Mutating a minibinder against ribosomal protein eS24

The target was the small ribosomal subunit protein eS24 from TACK group archaea.

Target sequence: MEEAIEVVSKVSRKSIPRREYEIKVKHAGRGIPSRAELRKMLIPNLRENPDTTVIVKILGETGLQESKVIVHAYDDRGVMELFEPGHVLRKNFQIEEKEGEEGDKG

Starting binder sequence: QDFLIINYGGKREIVPLSDDNLSSTMIMVARIILAYPASEISMKVRYEEDPNIKEFAEFAKRILEKKKAQ

This is the structural model for those sequences.
Amino acid sequence: MEEAIEVVSKVSRKSIPRREYEIKVKHAGRGIPSRAELRKMLIPNLRENPDTTVIVKILGETGLQESKVIVHAYDDRGVMELFEPGHVLRKNFQIEEKEGEEGDKG
Amino acid sequence: QDFLIINYGGKREIVPLSDDNLSSTMIMVARIILAYPASEISMKVRYEEDPNIKEFAEFAKRILEKKKAQ
Repeated sequence: MEEAIEVVSKVSRKSIPRREYEIKVKHAGRGIPSRAELRKMLIPNLRENPDTTVIVKILGETGLQESKVIVHAYDDRGVMELFEPGHVLRKNFQIEEKEGEEGDKG
Repeated sequence: QDFLIINYGGKREIVPLSDDNLSSTMIMVARIILAYPASEISMKVRYEEDPNIKEFAEFAKRILEKKKAQ
């Protein structure tokens, strides 16, 4: 059994075409998983498209057995790129710093 | 009745807003913002009687302002 994954909430906003997840990840005896590890673990579990889904925040403290993870899932790449901050996009898709800097200041 | 009024590329569109069409309308707004220079786009939400429509107006304004700041 992998570490336990619990979807604490899923919110589908009417005003913006994205789903917002709050997820609890138990990682007892291990450090907080990396964003890349969380993407591989969580996105298939949520049945979302990895190309239009981002890990927004990873909230954990040293010594805790669990972390809270905020995920935003979209239906459209262009919409995602407009709504998400550039640093979130870079961290999820490894977009080059130069391109991200110019596109992210909006 | 709540409306989005959007001007872009010499066109004016008036879209009636309801909770049922906010997501699809936001996709349309995003596509317009991606396709046209920000200087050619203006938007107004005329009646904000519903909290979801108010939130729609705030998000639509946010992405247009993000594009204008580039």

All structures and binding changes described here were predicted by computer, and none was checked by experiment.

The first mutation, R31F in the binder's first helix, yielded a variant predicted to grip the target about as firmly as the starting design, which remained the template. Arginine had formed a salt bridge with target D76, and phenylalanine rested against that same residue, suggesting the charge pair was dispensable.

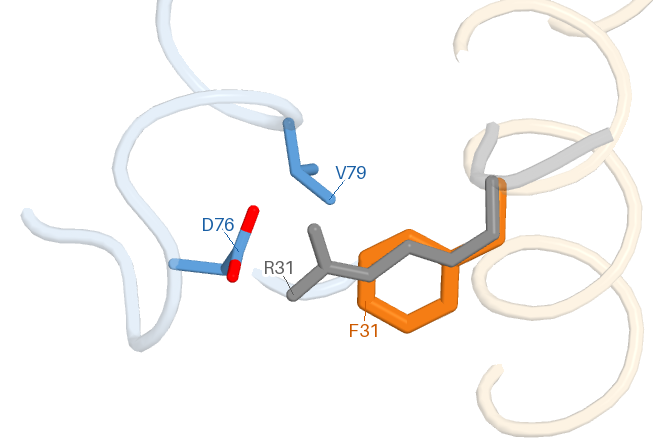
R31F beside target D76 and V79, with the old side chain gray, the new one orange and target residues blue. Each close-up shows one of several predicted models, with close polar atoms joined by dashes; a bond that most other predictions lack is treated as absent in the text.

N52Y, in the second helix, was predicted to roughly preserve the template's affinity and was not kept. Asparagine had only grazed target K14 and S15. Tyrosine leaned on K14, but binder D19 stopped doing so, perhaps an even trade.

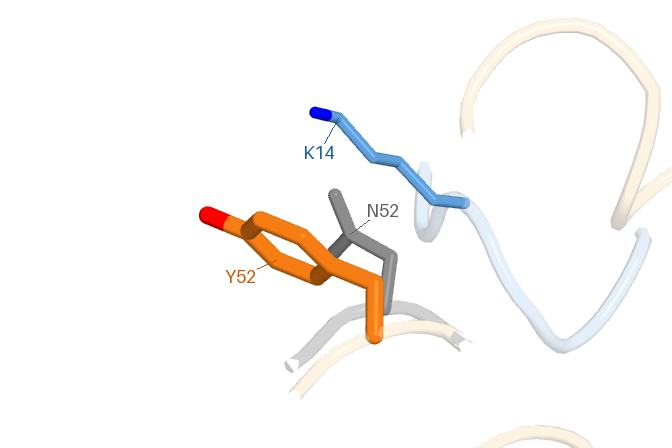
N52Y beside target K14.

I'd call L34A, E55D, F56H and F59I together a heavy loser to the template in predicted binding. No reliable complex emerged. Shortening side chains may have weakened the binder's hold on target G78 and L82 through L34, on R13 and S15 through E55, and on I16 and F83 through F59.

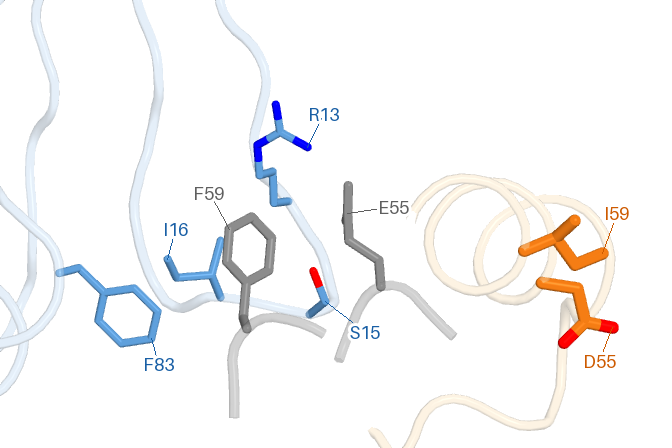
F59I and E55D laid onto the earlier pose, with target R13, S15, I16 and F83.

F59N, in the second helix, yielded a binder expected to grip more firmly than the template. Phenylalanine had touched target I16 and F83. Asparagine kept the I16 contact and hydrogen-bonded to target S15, which lost its bond to binder E55 but gained contact with binder M26. A small amide may suit that serine's hydroxyl better than a ring does. This variant became the template.

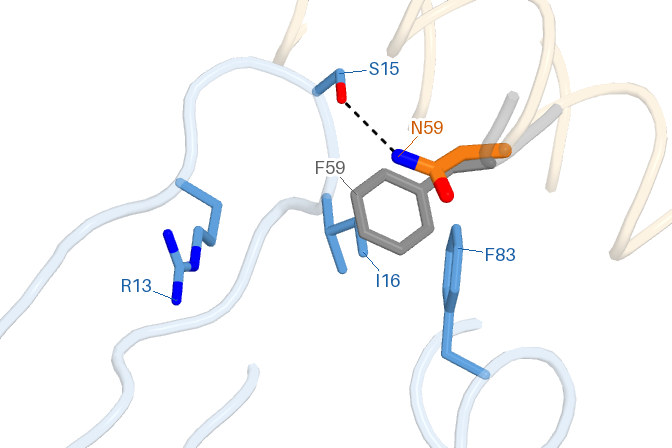
F59N with target R13, S15, I16 and F83.

Combining M26T, I33L, F56S and I63N was predicted to reduce affinity sharply from the new template, and gave no trustworthy placement. Binder M26, I33 and I63 had together covered target P17, L82 and F83, a nonpolar surface that threonine and asparagine probably suited poorly.

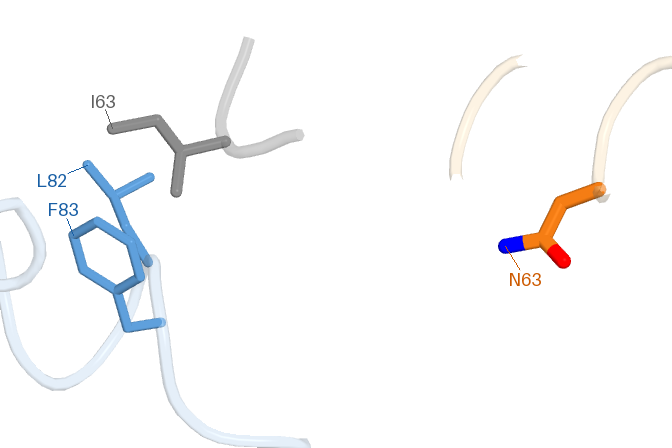
I63N laid onto the earlier pose, with target L82 and F83.

I'd rate L22F, I27V, L34I and F56I a big predicted loss against the template. The original residues had met target K14, P17, G78 with L82, and S15, respectively. Every replacement was still hydrophobic, hinting that shape mattered, but without a dependable complex the cause stayed unclear.

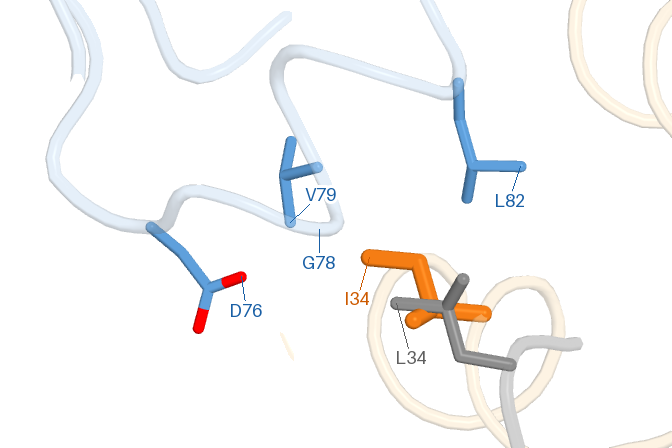
L34I laid onto the earlier pose, with target D76, G78, V79 and L82.

I33R, in the first helix, gave a binder modelled to hold far less firmly than the template. Like isoleucine, arginine touched target L82, and it added hydrogen bonds to the backbone of target L82 and E84. However, the binder sat differently, so those bonds may have come at the expense of the overall fit.

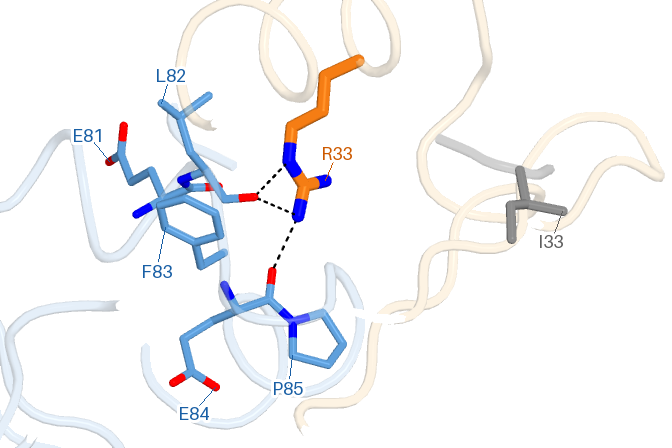
I33R with target E81, L82, F83, E84 and P85, the old binder laid onto the new pose.

I63Y, in the second helix, was predicted to cut affinity far below the template's. Isoleucine had nestled against target L82 and F83. With tyrosine the binder could not be placed confidently, perhaps because the larger, hydroxyl-tipped ring did not fit there.

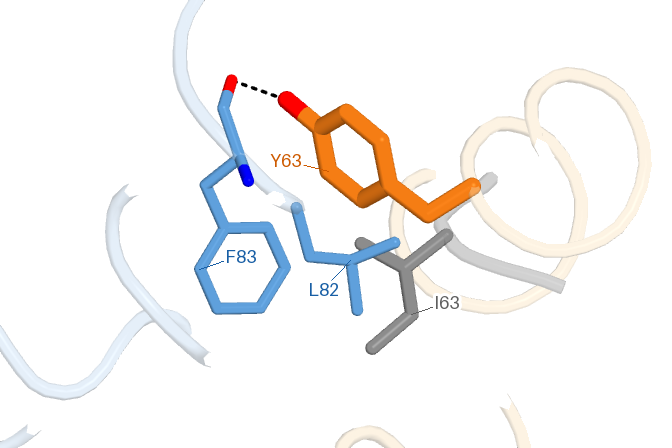
I63Y beside target L82 and F83.

I'd call D19N, I27K, L34I and E55R a loser by a wide predicted margin to the template. Lysine kept contact with target P17 and formed a salt bridge to target D75, while I34 still met target G78 and L82. But target K14 lost both its bridge to the binder's loop residue D19 and its contact with binder L22, possibly outweighing the gains.

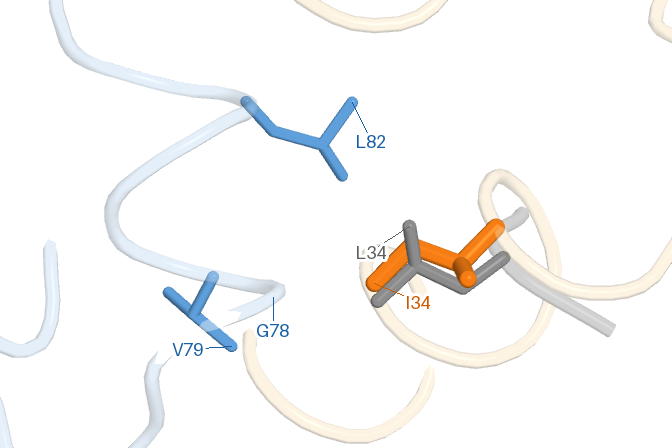
L34I with target G78, V79 and L82.

M26S, in the first helix, produced a weaker predicted grip than the template's. Methionine had spanned target S15, P17 and F83. Serine touched P17 and hydrogen-bonded to the S15 backbone, and binder E55 regained its bond to S15, but these apparently could not replace the long nonpolar reach to F83.

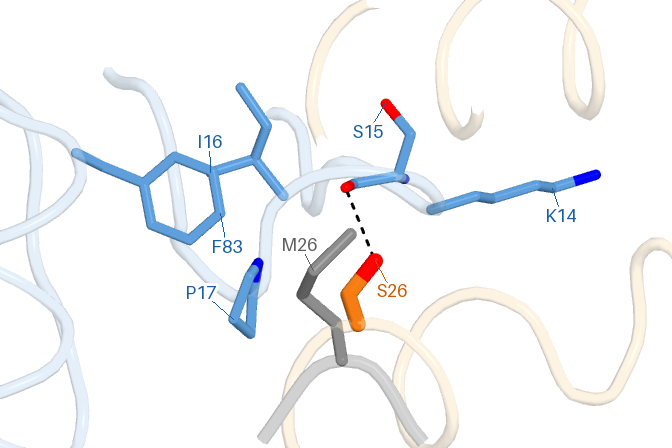
M26S with target K14, S15, I16, P17 and F83.

R31K was predicted to leave affinity about where the template had it, and was not adopted. Lysine, also positively charged, maintained arginine's salt bridge to target D76.

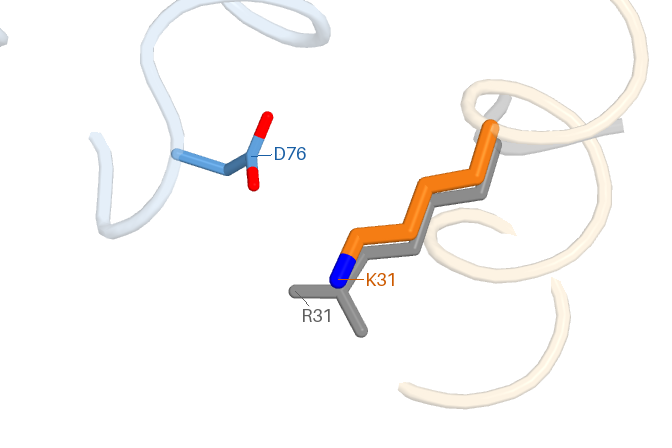
R31K beside target D76.

I'd call L22M, I27V, R31H and E55R a big winner over the template in predicted binding. Methionine extended leucine's contact with target K14 to S15, valine met target D76 and V79 instead of P17, and histidine replaced the D76 salt bridge with a hydrogen bond and close contact. R55, like the glutamate before it, only brushed target S15.

Nearby, binder S23 and A30 gained contacts with target P17 and V79, respectively, while binder D19 lost its salt bridge. The first helix may have seated better, though no single mutation can take the credit. All four were carried into the new template.

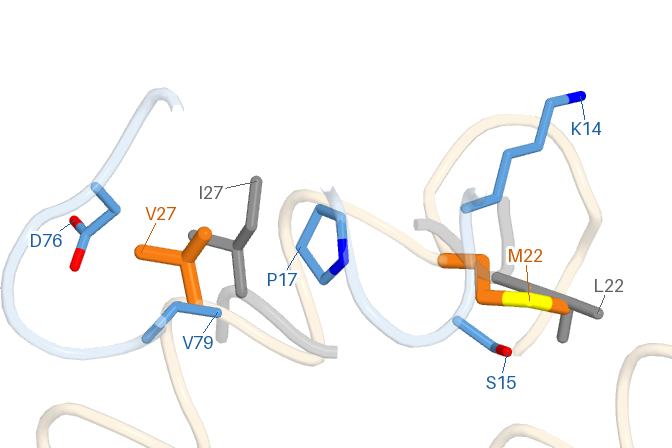
L22M and I27V with target K14, S15, P17, D76 and V79.

V27L yielded a binder expected to grip less firmly than this template. Leucine kept target V79 but exchanged D76 for P17, while binder S23 drew away from P17 and binder H31 lay less snugly against D76. One extra carbon seemed enough to nudge the helix back toward its earlier arrangement.

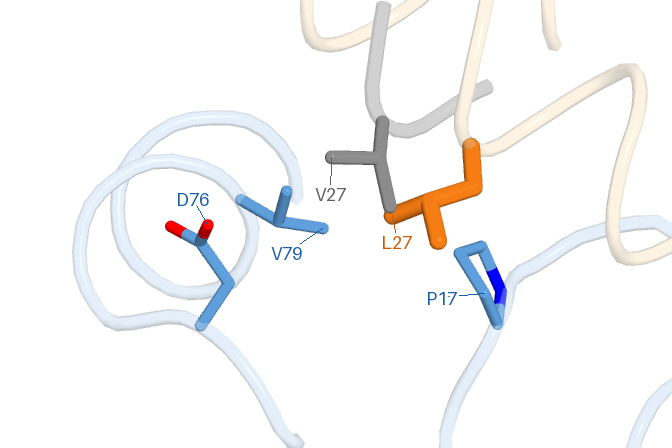
V27L with target P17, D76 and V79.

Together, M22L, L34A, N59P and K66T were predicted to reduce the template's affinity greatly, leaving no credible bound arrangement. Proline could not reproduce N59's hydrogen bonds to target S15 and may have distorted the helix. Threonine probably lacked K66's reach to the backbone of target L82 and E84.

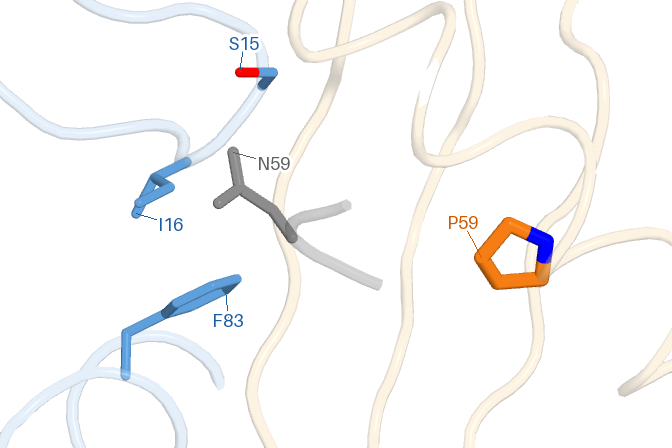
N59P laid onto the earlier pose, with target S15, I16 and F83.

I'd count V27F, H31N, R55G and I63P a severe predicted loss against the template. The binder's position was uncertain, but phenylalanine may have crowded valine's spot by target D76 and V79. Glycine and proline also tend to destabilize helices, and the proline replaced a side chain that had rested on target L82 and F83.

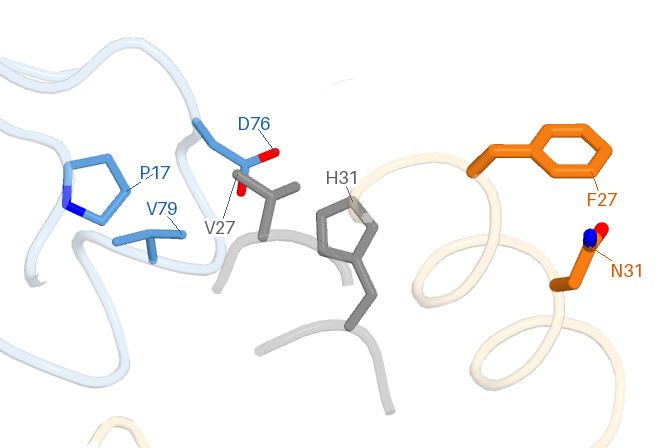
V27F and H31N laid onto the earlier pose, with target P17, D76 and V79.

D19E, L34R, I63V and K66R gave a far looser computed grip than the template's. R34 gained a salt bridge to target E81 but gave up leucine's contact with target L82. R66 kept lysine's bond to the L82 backbone, yet no longer lay against that residue or bonded to target E84. V63 retained its partners and E19 stayed peripheral, so uncovering L82 was a plausible cause.

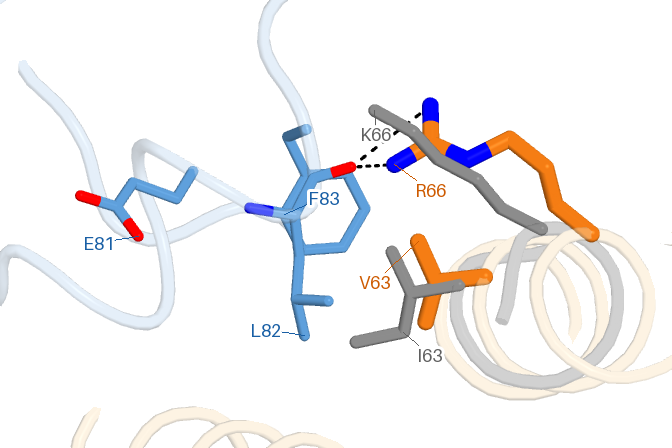
K66R and I63V with target E81, L82 and F83, the old binder laid onto the new pose.

The set M22L, H31R, R55E and N59Q was predicted to lower affinity relative to the template. E55 formed a salt bridge with target R13, but L22 only skimmed target K14 and S15, and R31 found no stable partner. Glutamine kept target I16 while losing asparagine's S15 bonds and F83 contact. One new charge pair apparently could not cover those losses.

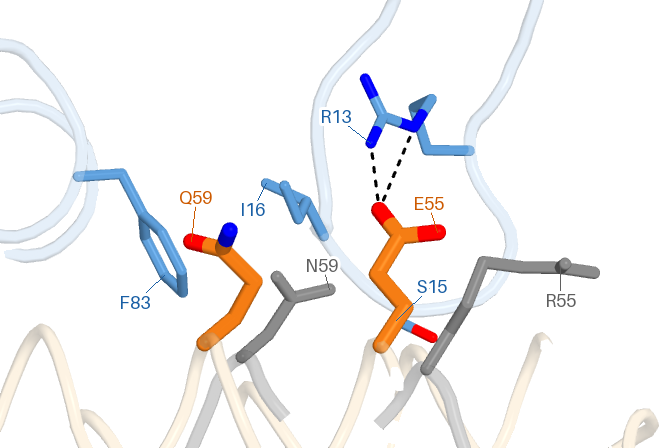
N59Q and R55E with target R13, S15, I16 and F83.

I'd call S23Q, M26E, F56M and N59R a heavy loser to the template in modelled binding. No convincing complex was found. Glutamate put a charge where methionine had met target P17 and F83, and the longer residues at binder positions 23 and 59 may have broken hydrogen bonds to target K14 and S15.

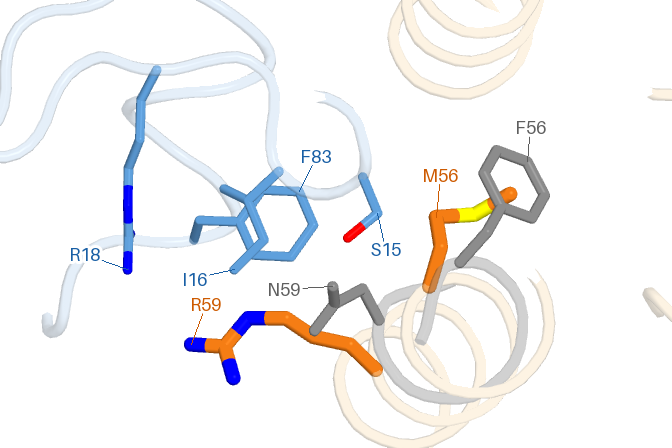
N59R and F56M laid onto the earlier pose, with target S15, I16, R18 and F83.

The best design overall carried L22M, I27V, R31H, E55R and F59N, and was predicted to bind far better than the start.

Final binder sequence: QDFLIINYGGKREIVPLSDDNMSSTMVMVAHIILAYPASEISMKVRYEEDPNIKRFAENAKRILEKKKAQ

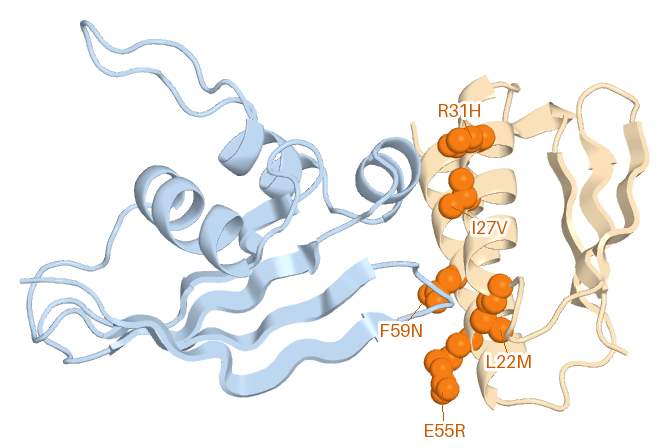
The final complex, with the target pale blue, the binder pale orange and side chains that differ from the start as orange spheres.

The predictions favored a binder that covered target P17, V79, L82 and F83 with well-fitted nonpolar side chains: long methionine at 26, valine rather than leucine at 27, and A30, I33, L34 and I63. Along the target's K14 to I16 loop, they favored asparagine over phenylalanine at binder position 59, in a design where M22 added packing and S23 a hydrogen bond. Binder K66 reached the backbone of target L82 and E84, while position 31, facing target D76, accepted both basic and aromatic residues.

The predictions argued against serine at binder position 26, arginine at 33 and tyrosine at 63. On the weaker evidence of combined mutations, they also discouraged prolines in the second helix and exposing target L82. Extra salt bridges and hydrogen bonds generally did not improve predicted binding when the nonpolar fit suffered.